An arginine flanked by two cysteines marked the binding site on the target, a dimethylamine monooxygenase subunit DmmA-like C-terminal domain-containing protein from Bacillaceae.

Target sequence: MTEAVFVPGKRKYVFCSDLEGMKLLFNVIEQVKEEGRPYEIFKIEENQDCLELGELLKKQKMGTHLYVALPYAELEKVRKTAEEIGFTEEETQYIGYGKKVKRIFCCRCHGMNETADVQADILCSQCGLELSISDHYSVFHNAFLGYVSKL

Starting minibinder, 67 residues: SREPLRREFRSFAETILAFIPPDATDDARRIIYEFRRSAVQADPEMAAIAPELRRIANEVLAEHEAQ

In silico complex, binder last:
Amino acid sequence: MTEAVFVPGKRKYVFCSDLEGMKLLFNVIEQVKEEGRPYEIFKIEENQDCLELGELLKKQKMGTHLYVALPYAELEKVRKTAEEIGFTEEETQYIGYGKKVKRIFCCRCHGMNETADVQADILCSQCGLELSISDHYSVFHNAFLGYVSKL
Amino acid sequence: SREPLRREFRSFAETILAFIPPDATDDARRIIYEFRRSAVQADPEMAAIAPELRRIANEVLAEHEAQ
């Protein structure tokens, strides 16, 4: 888990987060306020399309430092969007919370599923098969095998 | 002709086994036999060729273990 770190001297600070993620950014936001630096807070709703975030990020000028604090399940989409727009690693911090998400390959339909809890069975979102999650991982699929354990 | 069904089952079984190390033979057998059972339960056309699917399952398991 990466902690948010205040980086002084930036032209502007942008904070993209949900309500729980704001707790992880609180100390950095307070430091930005104490230094009197321009900042903007963009609240991310759970069902929100990345397009609104993409439009916000495209409007940012050089010297903007970006903080993103979201559940691990949501971070990768935002990281990809920010990188496509041109934010570098030096310009961004991604802070995940909650359980990390694993990709699960359905043995019947080959659909991809995600779960934060590999100890619990899941229902395949594509075909409805109840899957147990094995510890067998494929680098090619970037997923653990989901298999049938019921008789 | 049932050849497309047999080919499909074999392809899926081989894909499943690509996740499993060849020396994890107990896991491989359990997972493939449960996959066959699930396929037979879900699809009447697969049920109609269940003995052939067991033979195919045994063939792909043997090929997997020989790697």
């Amino acid at each position: 888990m990466t902690e948010a770190v205040f980086v002084p001297g930036k032209r502007k600070y942008v904070f993209c987060s949900d309500l729980e993620g704001m707790k992880l950014l609180f100390n950095v936001i307070e430091q930005v306020k104490e230094e009197g630096r321009p900042y903007e807070i963009f609240k991310i709703e759970e069902n929100q399309d990345c397009l609104e975030l993409g439009e916000l990020l495209k409007k940012q000028k050089m010297g903007t430092h970006l903080y993103v604090a979201l559940p691990y399940a949501e971070l990768e989409k935002v990281r990809k969007t920010a990188e496509e727009i041109g934010f570098t690693e030096e310009e961004t911090q991604y802070i995940g919370y909650g359980k990390k998400v694993k990709r699960i390959f359905c043995c019947r339909c080959h659909g991809m599923n995600e779960t934060a809890d590999v100890q619990a069975d899941i229902l395949c979102s594509q075909c409805g098969l109840e899957l147990s999650i094995s510890d067998h991982y494929s680098v090619f699929h970037n997923a653990f095998l989901g298999y049938v354990s019921k008789l | 002709s049932r050849e497309p069904l047999r080919r499909e089952f074999r392809s899926f079984a081989e894909t499943i086994l690509a996740f499993i190390p060849p020396d994890a033979t107990d896991d491989a057998r359990r997972i493939i036999y449960e996959f066959r059972r699930s396929a037979v339960q879900a699809d009447p056309e697969m049920a109609a060729i269940a003995p052939e699917l067991r033979r195919i399952a045994n063939e792909v398991l043997a090929e997997h273990e020989a790697q």

Every structure and binding outcome described here was computed, not measured. The starting binder laid its first helix against target F105, H110, L145 and their neighbours, while its second ran past target H136, Y147 and L151. Each round edited the reference, meaning the best design so far.

## Round 1: F12 and I20

F to S at position 12, with I to Q at position 20, was strongly disfavored by the calculation. Binder F12, in the first helix, had rested against target R108 and H110, and I20, in the following loop, against target H136 and L145. The variant could not be placed reliably. Trading hydrophobic side chains for polar ones probably cost packing, and both edits were dropped.

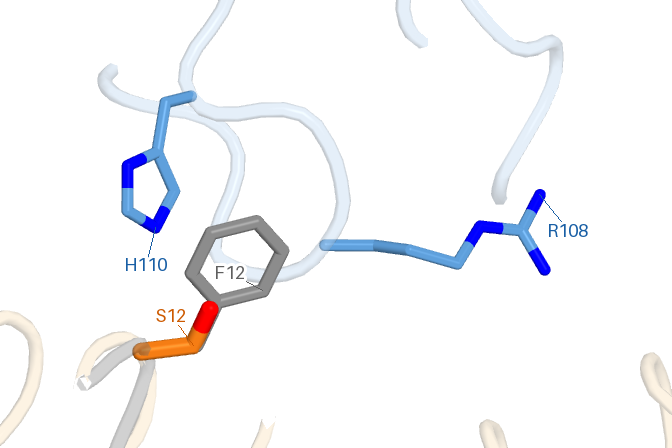
F to S at position 12, overlaid on the reference pose, with the old side chain gray, the new orange, and target R108 and H110 blue. In every panel, a dashed line is a polar contact in that particular model; the discussion ignores those that don't recur across predictions.

## Round 2: I20

Alone, I to H at position 20 ranked far lower and left the binding mode uncertain. The polar ring was probably a poor substitute for isoleucine against target H136 and L145, so I20 stayed.

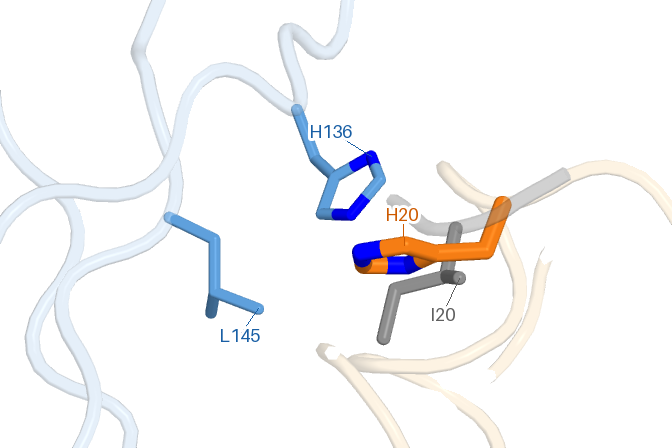
I to H at position 20, overlaid on the reference pose beside target H136 and L145.

## Round 3: F35

With F to M at position 35, the binder was predicted to bind worse. F35, in the second helix, had covered target C107, and no dependable complex emerged with methionine. A flat, rigid ring may have suited that spot better than a flexible chain. F35 was retained.

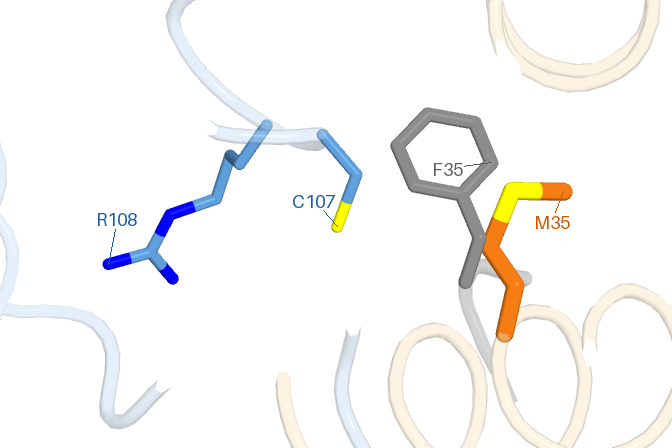
F to M at position 35, near target C107 and R108.

## Round 4: D27 and R30

D to Q at position 27 and R to F at position 30 together were expected to hurt badly. On the second helix, D27 had hydrogen-bonded to target H136 while R30 lay against target Y147. Either interaction might have suffered, but the variant's placement was too uncertain to tell. Neither edit was kept.

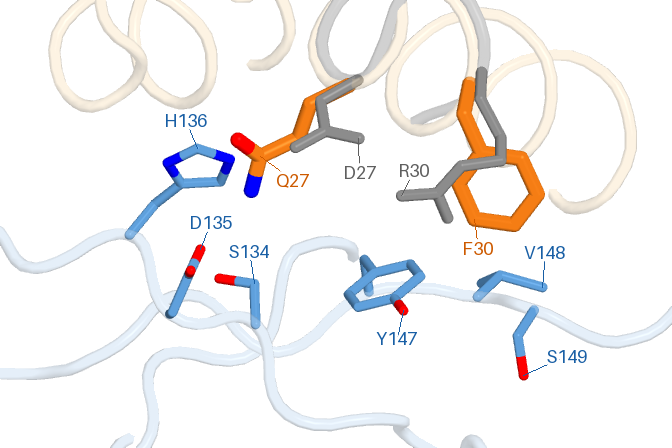
D to Q at position 27 and R to F at position 30, overlaid on the reference pose near target H136 and Y147.

## Round 5: F12 and R36

F to R at position 12, paired with R to L at position 36, ranked about level, and the reference stood. Binder R12 still leaned on target H110 and exchanged packing against target R108 for a hydrogen bond to its backbone, perhaps an even trade. Position 36, in the second helix, had no consistent contact in either form.

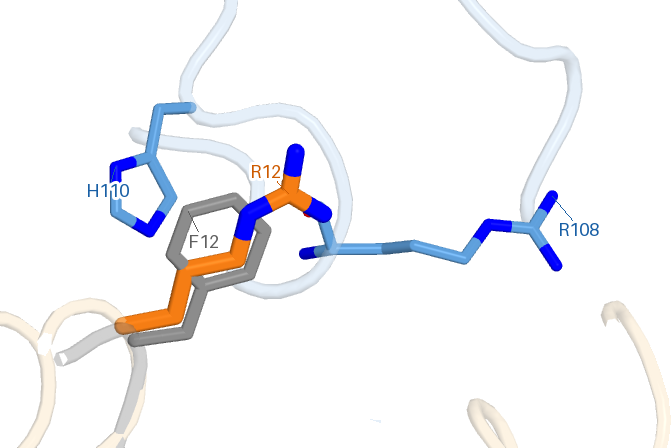
F to R at position 12, with target R108 and H110.

## Round 6: A18

The calculation favored A to S at position 18, and this variant became the reference. Alanine at this first-helix position had made no regular contact, whereas serine grazed target H141. A small hydroxyl may have suited the nearby histidine, though so faint a contact hardly explained the gain.

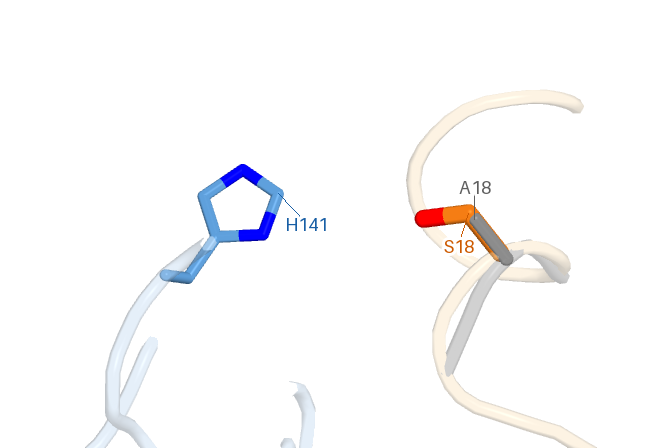
A to S at position 18, beside target H141.

## Round 7: F12 and F35

Combining F to Y at position 12 with F to M at position 35 made binding much less likely, by the model. Binder Y12 kept target R108 but lost H110, and M35 left target C107, only brushing V148. A new hydrogen bond from binder R30 to target Y147 did not compensate, and both edits were discarded. Since methionine had already been disfavored alone, tyrosine's share was unclear.

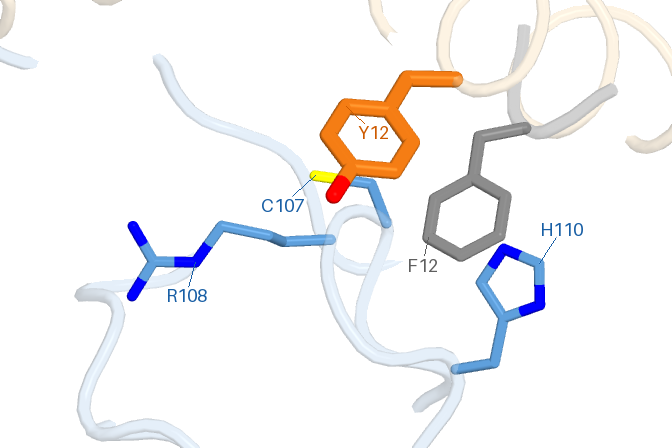
F to Y at position 12, with target C107, R108 and H110.

## Round 8: I31

I to Y at position 31 was predicted to bind far worse. In the second helix, tyrosine preserved isoleucine's contacts with target L145 and Y147 and reached S134. Elsewhere, binder F35 gained target R108, while binder S38 lost target V148. The larger, more polar ring may have shifted how the helix sat, and I31 remained.

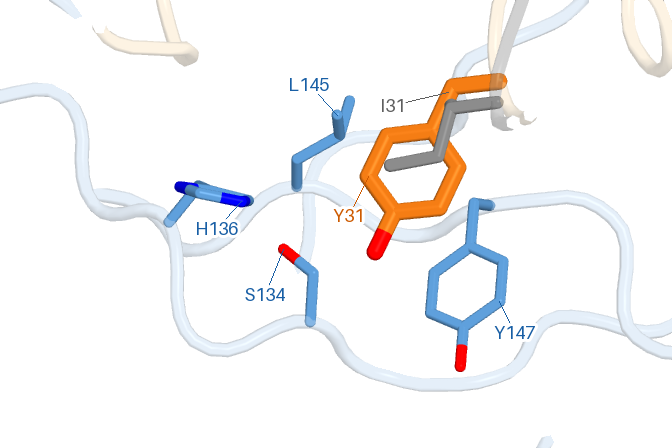
I to Y at position 31, among target S134, H136, L145 and Y147.

## Round 9: R37

R to V at position 37 ranked much lower and was set aside. Binder R37 had only skimmed target L151 in the reference, too little to explain why the variant lacked a convincing bound arrangement. Valine branches close to the backbone and forms helices poorly, so it may have unsettled the second helix.

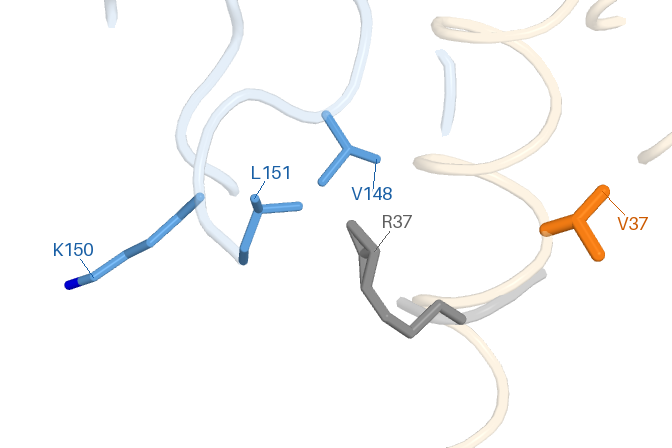
R to V at position 37, overlaid on the reference pose near target V148, K150 and L151.

## Round 10: P21

P to S at position 21 left predicted binding essentially unchanged. The binder's loop proline had lightly touched target H136, and serine made no lasting contact, suggesting that the touch mattered little. The reference kept P21.

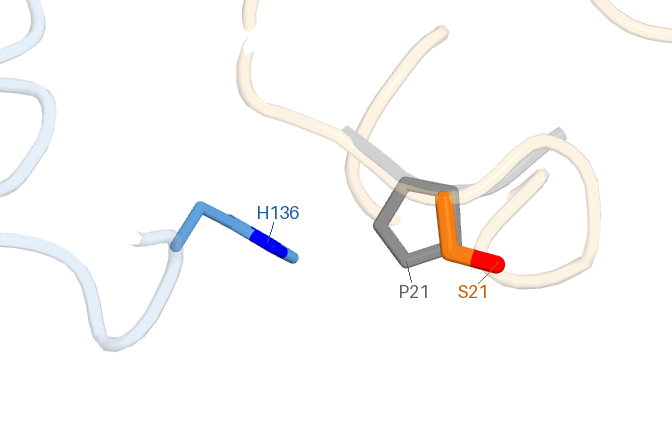
P to S at position 21, near target H136.

## Round 11: E34 and A39

E to Y at position 34, with A to V at position 39, was expected to help, and both second-helix edits entered the reference. Where glutamate had just reached target V148, tyrosine lay against V148, S149 and L151. Position 39 had no stable contact before or after, while binder F35 gained target R108. Removing a charge beside a largely nonpolar stretch was a plausible reason, but neither edit was tested alone.

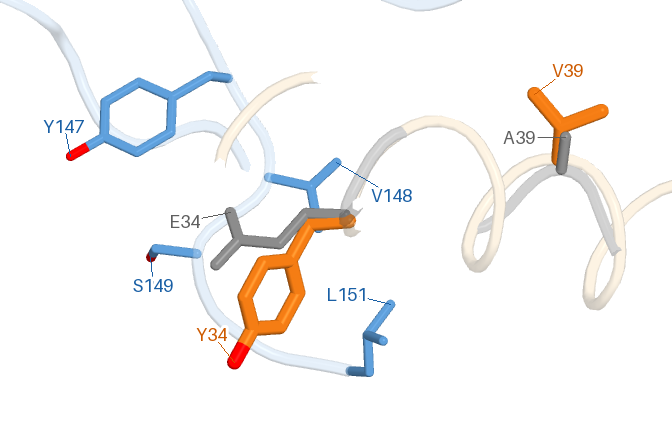
E to Y at position 34 and A to V at position 39, with target V148, S149 and L151.

## Round 12: Y34 and R37

Y to G at position 34 and R to L at position 37 ranked higher, giving a new reference. Glycine retained only glancing contact with target V148 and L151, and leucine took over arginine's packing against L151. Binder F12 gained target C109, while binder S38 met target L129 and formed a backbone hydrogen bond with target R108. Less bulk may have let the helix settle closer, or leucine may have better matched the hydrophobic L151. The two effects could not be separated.

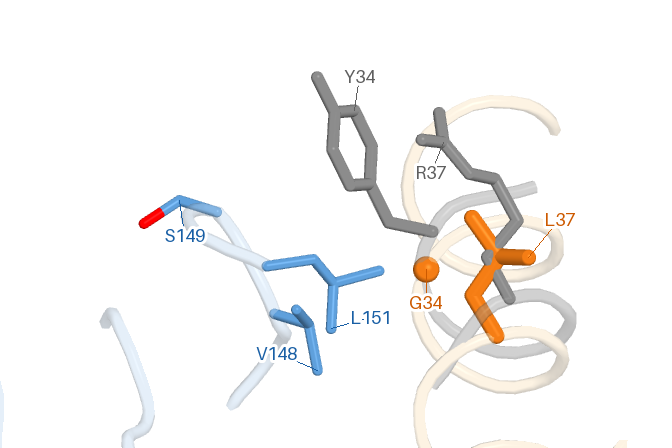
Y to G at position 34 and R to L at position 37, with target V148, S149 and L151.

## Round 13: I31 and A42

The calculation disfavored I to F at position 31 combined with A to K at position 42. Binder F31 added target S134 and H136 to the existing L145 and Y147 contacts. Farther along the second helix, K42 pressed against target R108, which alanine had scarcely reached, bringing positive charges together. Crowding or repulsion could have been responsible, and neither edit was carried forward.

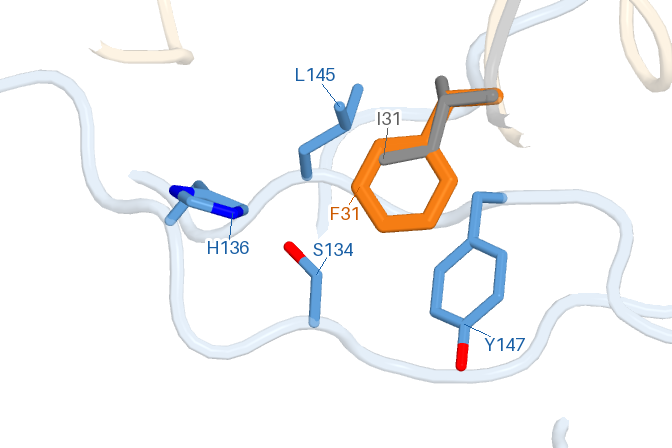
I to F at position 31, among target S134, H136, L145 and Y147.

## Round 14: I16 and D27

I to L at position 16 plus D to E at position 27 was less likely to bind, by the model. In the first helix, L16 kept target C107 but exchanged L145 for F105. Binder E27 preserved the hydrogen bond to target H136 and also packed against it, while H136 lost binder I20 and gained P21. These conservative edits apparently disturbed a close fit, and the reference held.

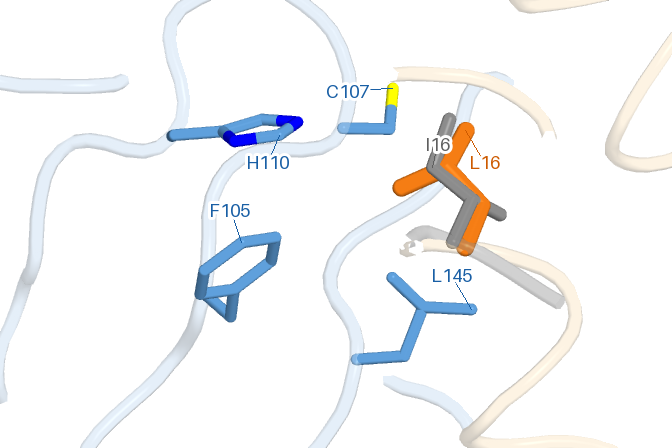
I to L at position 16, with target F105, C107, H110 and L145.

## Round 15: F19 and A42

F to P at position 19, with A to L at position 42, ranked far lower and was not adopted. Binder F19, ending the first helix, had nestled among target F105, H136, S138, H141, F144 and L145, whereas A42 had only grazed target R108. No trustworthy complex resulted. Proline removed the aromatic ring and may have distorted the helix, though leucine could also have contributed.

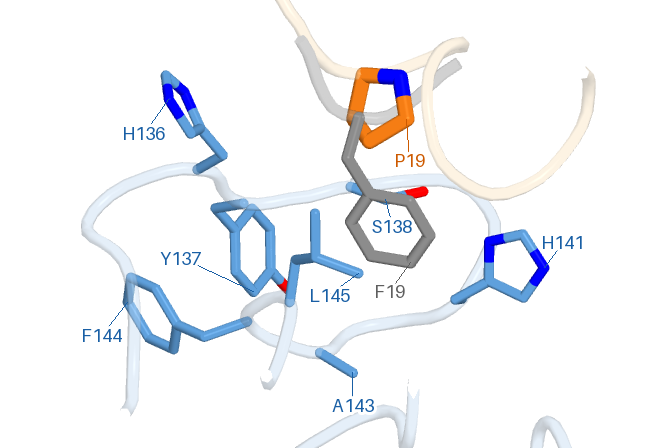
F to P at position 19, overlaid on the reference pose near target H136, S138, H141, F144 and L145.

## Round 16: S18 and F19

S to Q at position 18 and F to L at position 19 were expected to hurt greatly, so the reference was unchanged. The binder's position became uncertain. Leucine may have underfilled the pocket around target F105 and L145, or glutamine may have been too long where serine had brushed target H141.

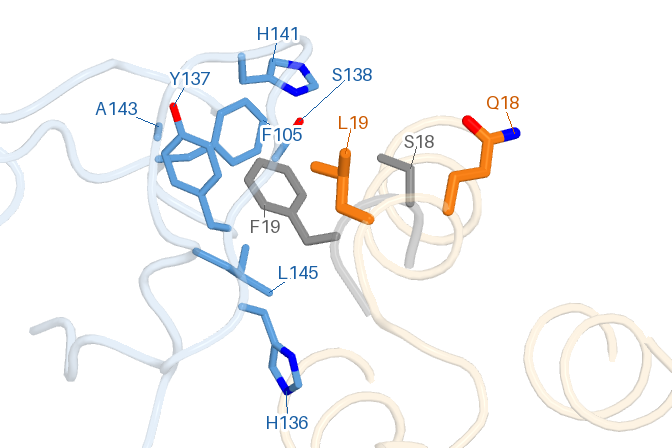
S to Q at position 18 and F to L at position 19, overlaid on the reference pose near target F105, H136, H141 and L145.

## What the predictions favored

The design from round 12 was the best overall, ranking far above the start with a confidently predicted interface. It differed from the start at S18, G34, L37 and V39.

Final sequence: SREPLRREFRSFAETILSFIPPDATDDARRIIYGFRLSVVQADPEMAAIAPELRRIANEVLAEHEAQ

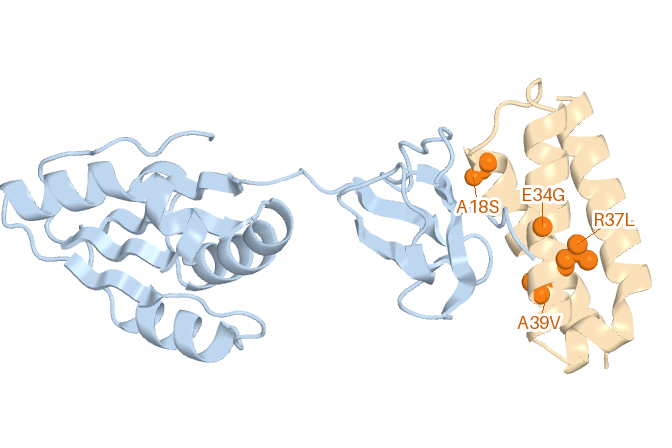
The whole final complex, with the target pale blue, the binder pale orange, and side chains that differ from the start as orange spheres.

The predictions favored a hydrophobic binder face built around F19, in the pocket bordered by target F105, H136 and L145, with isoleucines at positions 16, 20 and 31 gathered on L145. Binder D27 hydrogen-bonded to target H136, T15 met target F105 and H110, and aromatic F35 covered target C107 and R108. At position 12, phenylalanine reached target R108 through H110, and arginine appeared tolerable in one paired test.

At the edges, the calculation preferred a small polar serine at binder position 18, and glycine at 34 together with leucine at 37 beside target L151. In that arrangement, binder S38 and V39 both reached target R108.

The predictions argued against polar replacements at binder position 20, aromatic rings at 31, methionine at 35 and valine at 37. On the weaker evidence of paired edits, they also discouraged losing the F19 ring, altering I16 or D27, and placing a positive charge beside target R108.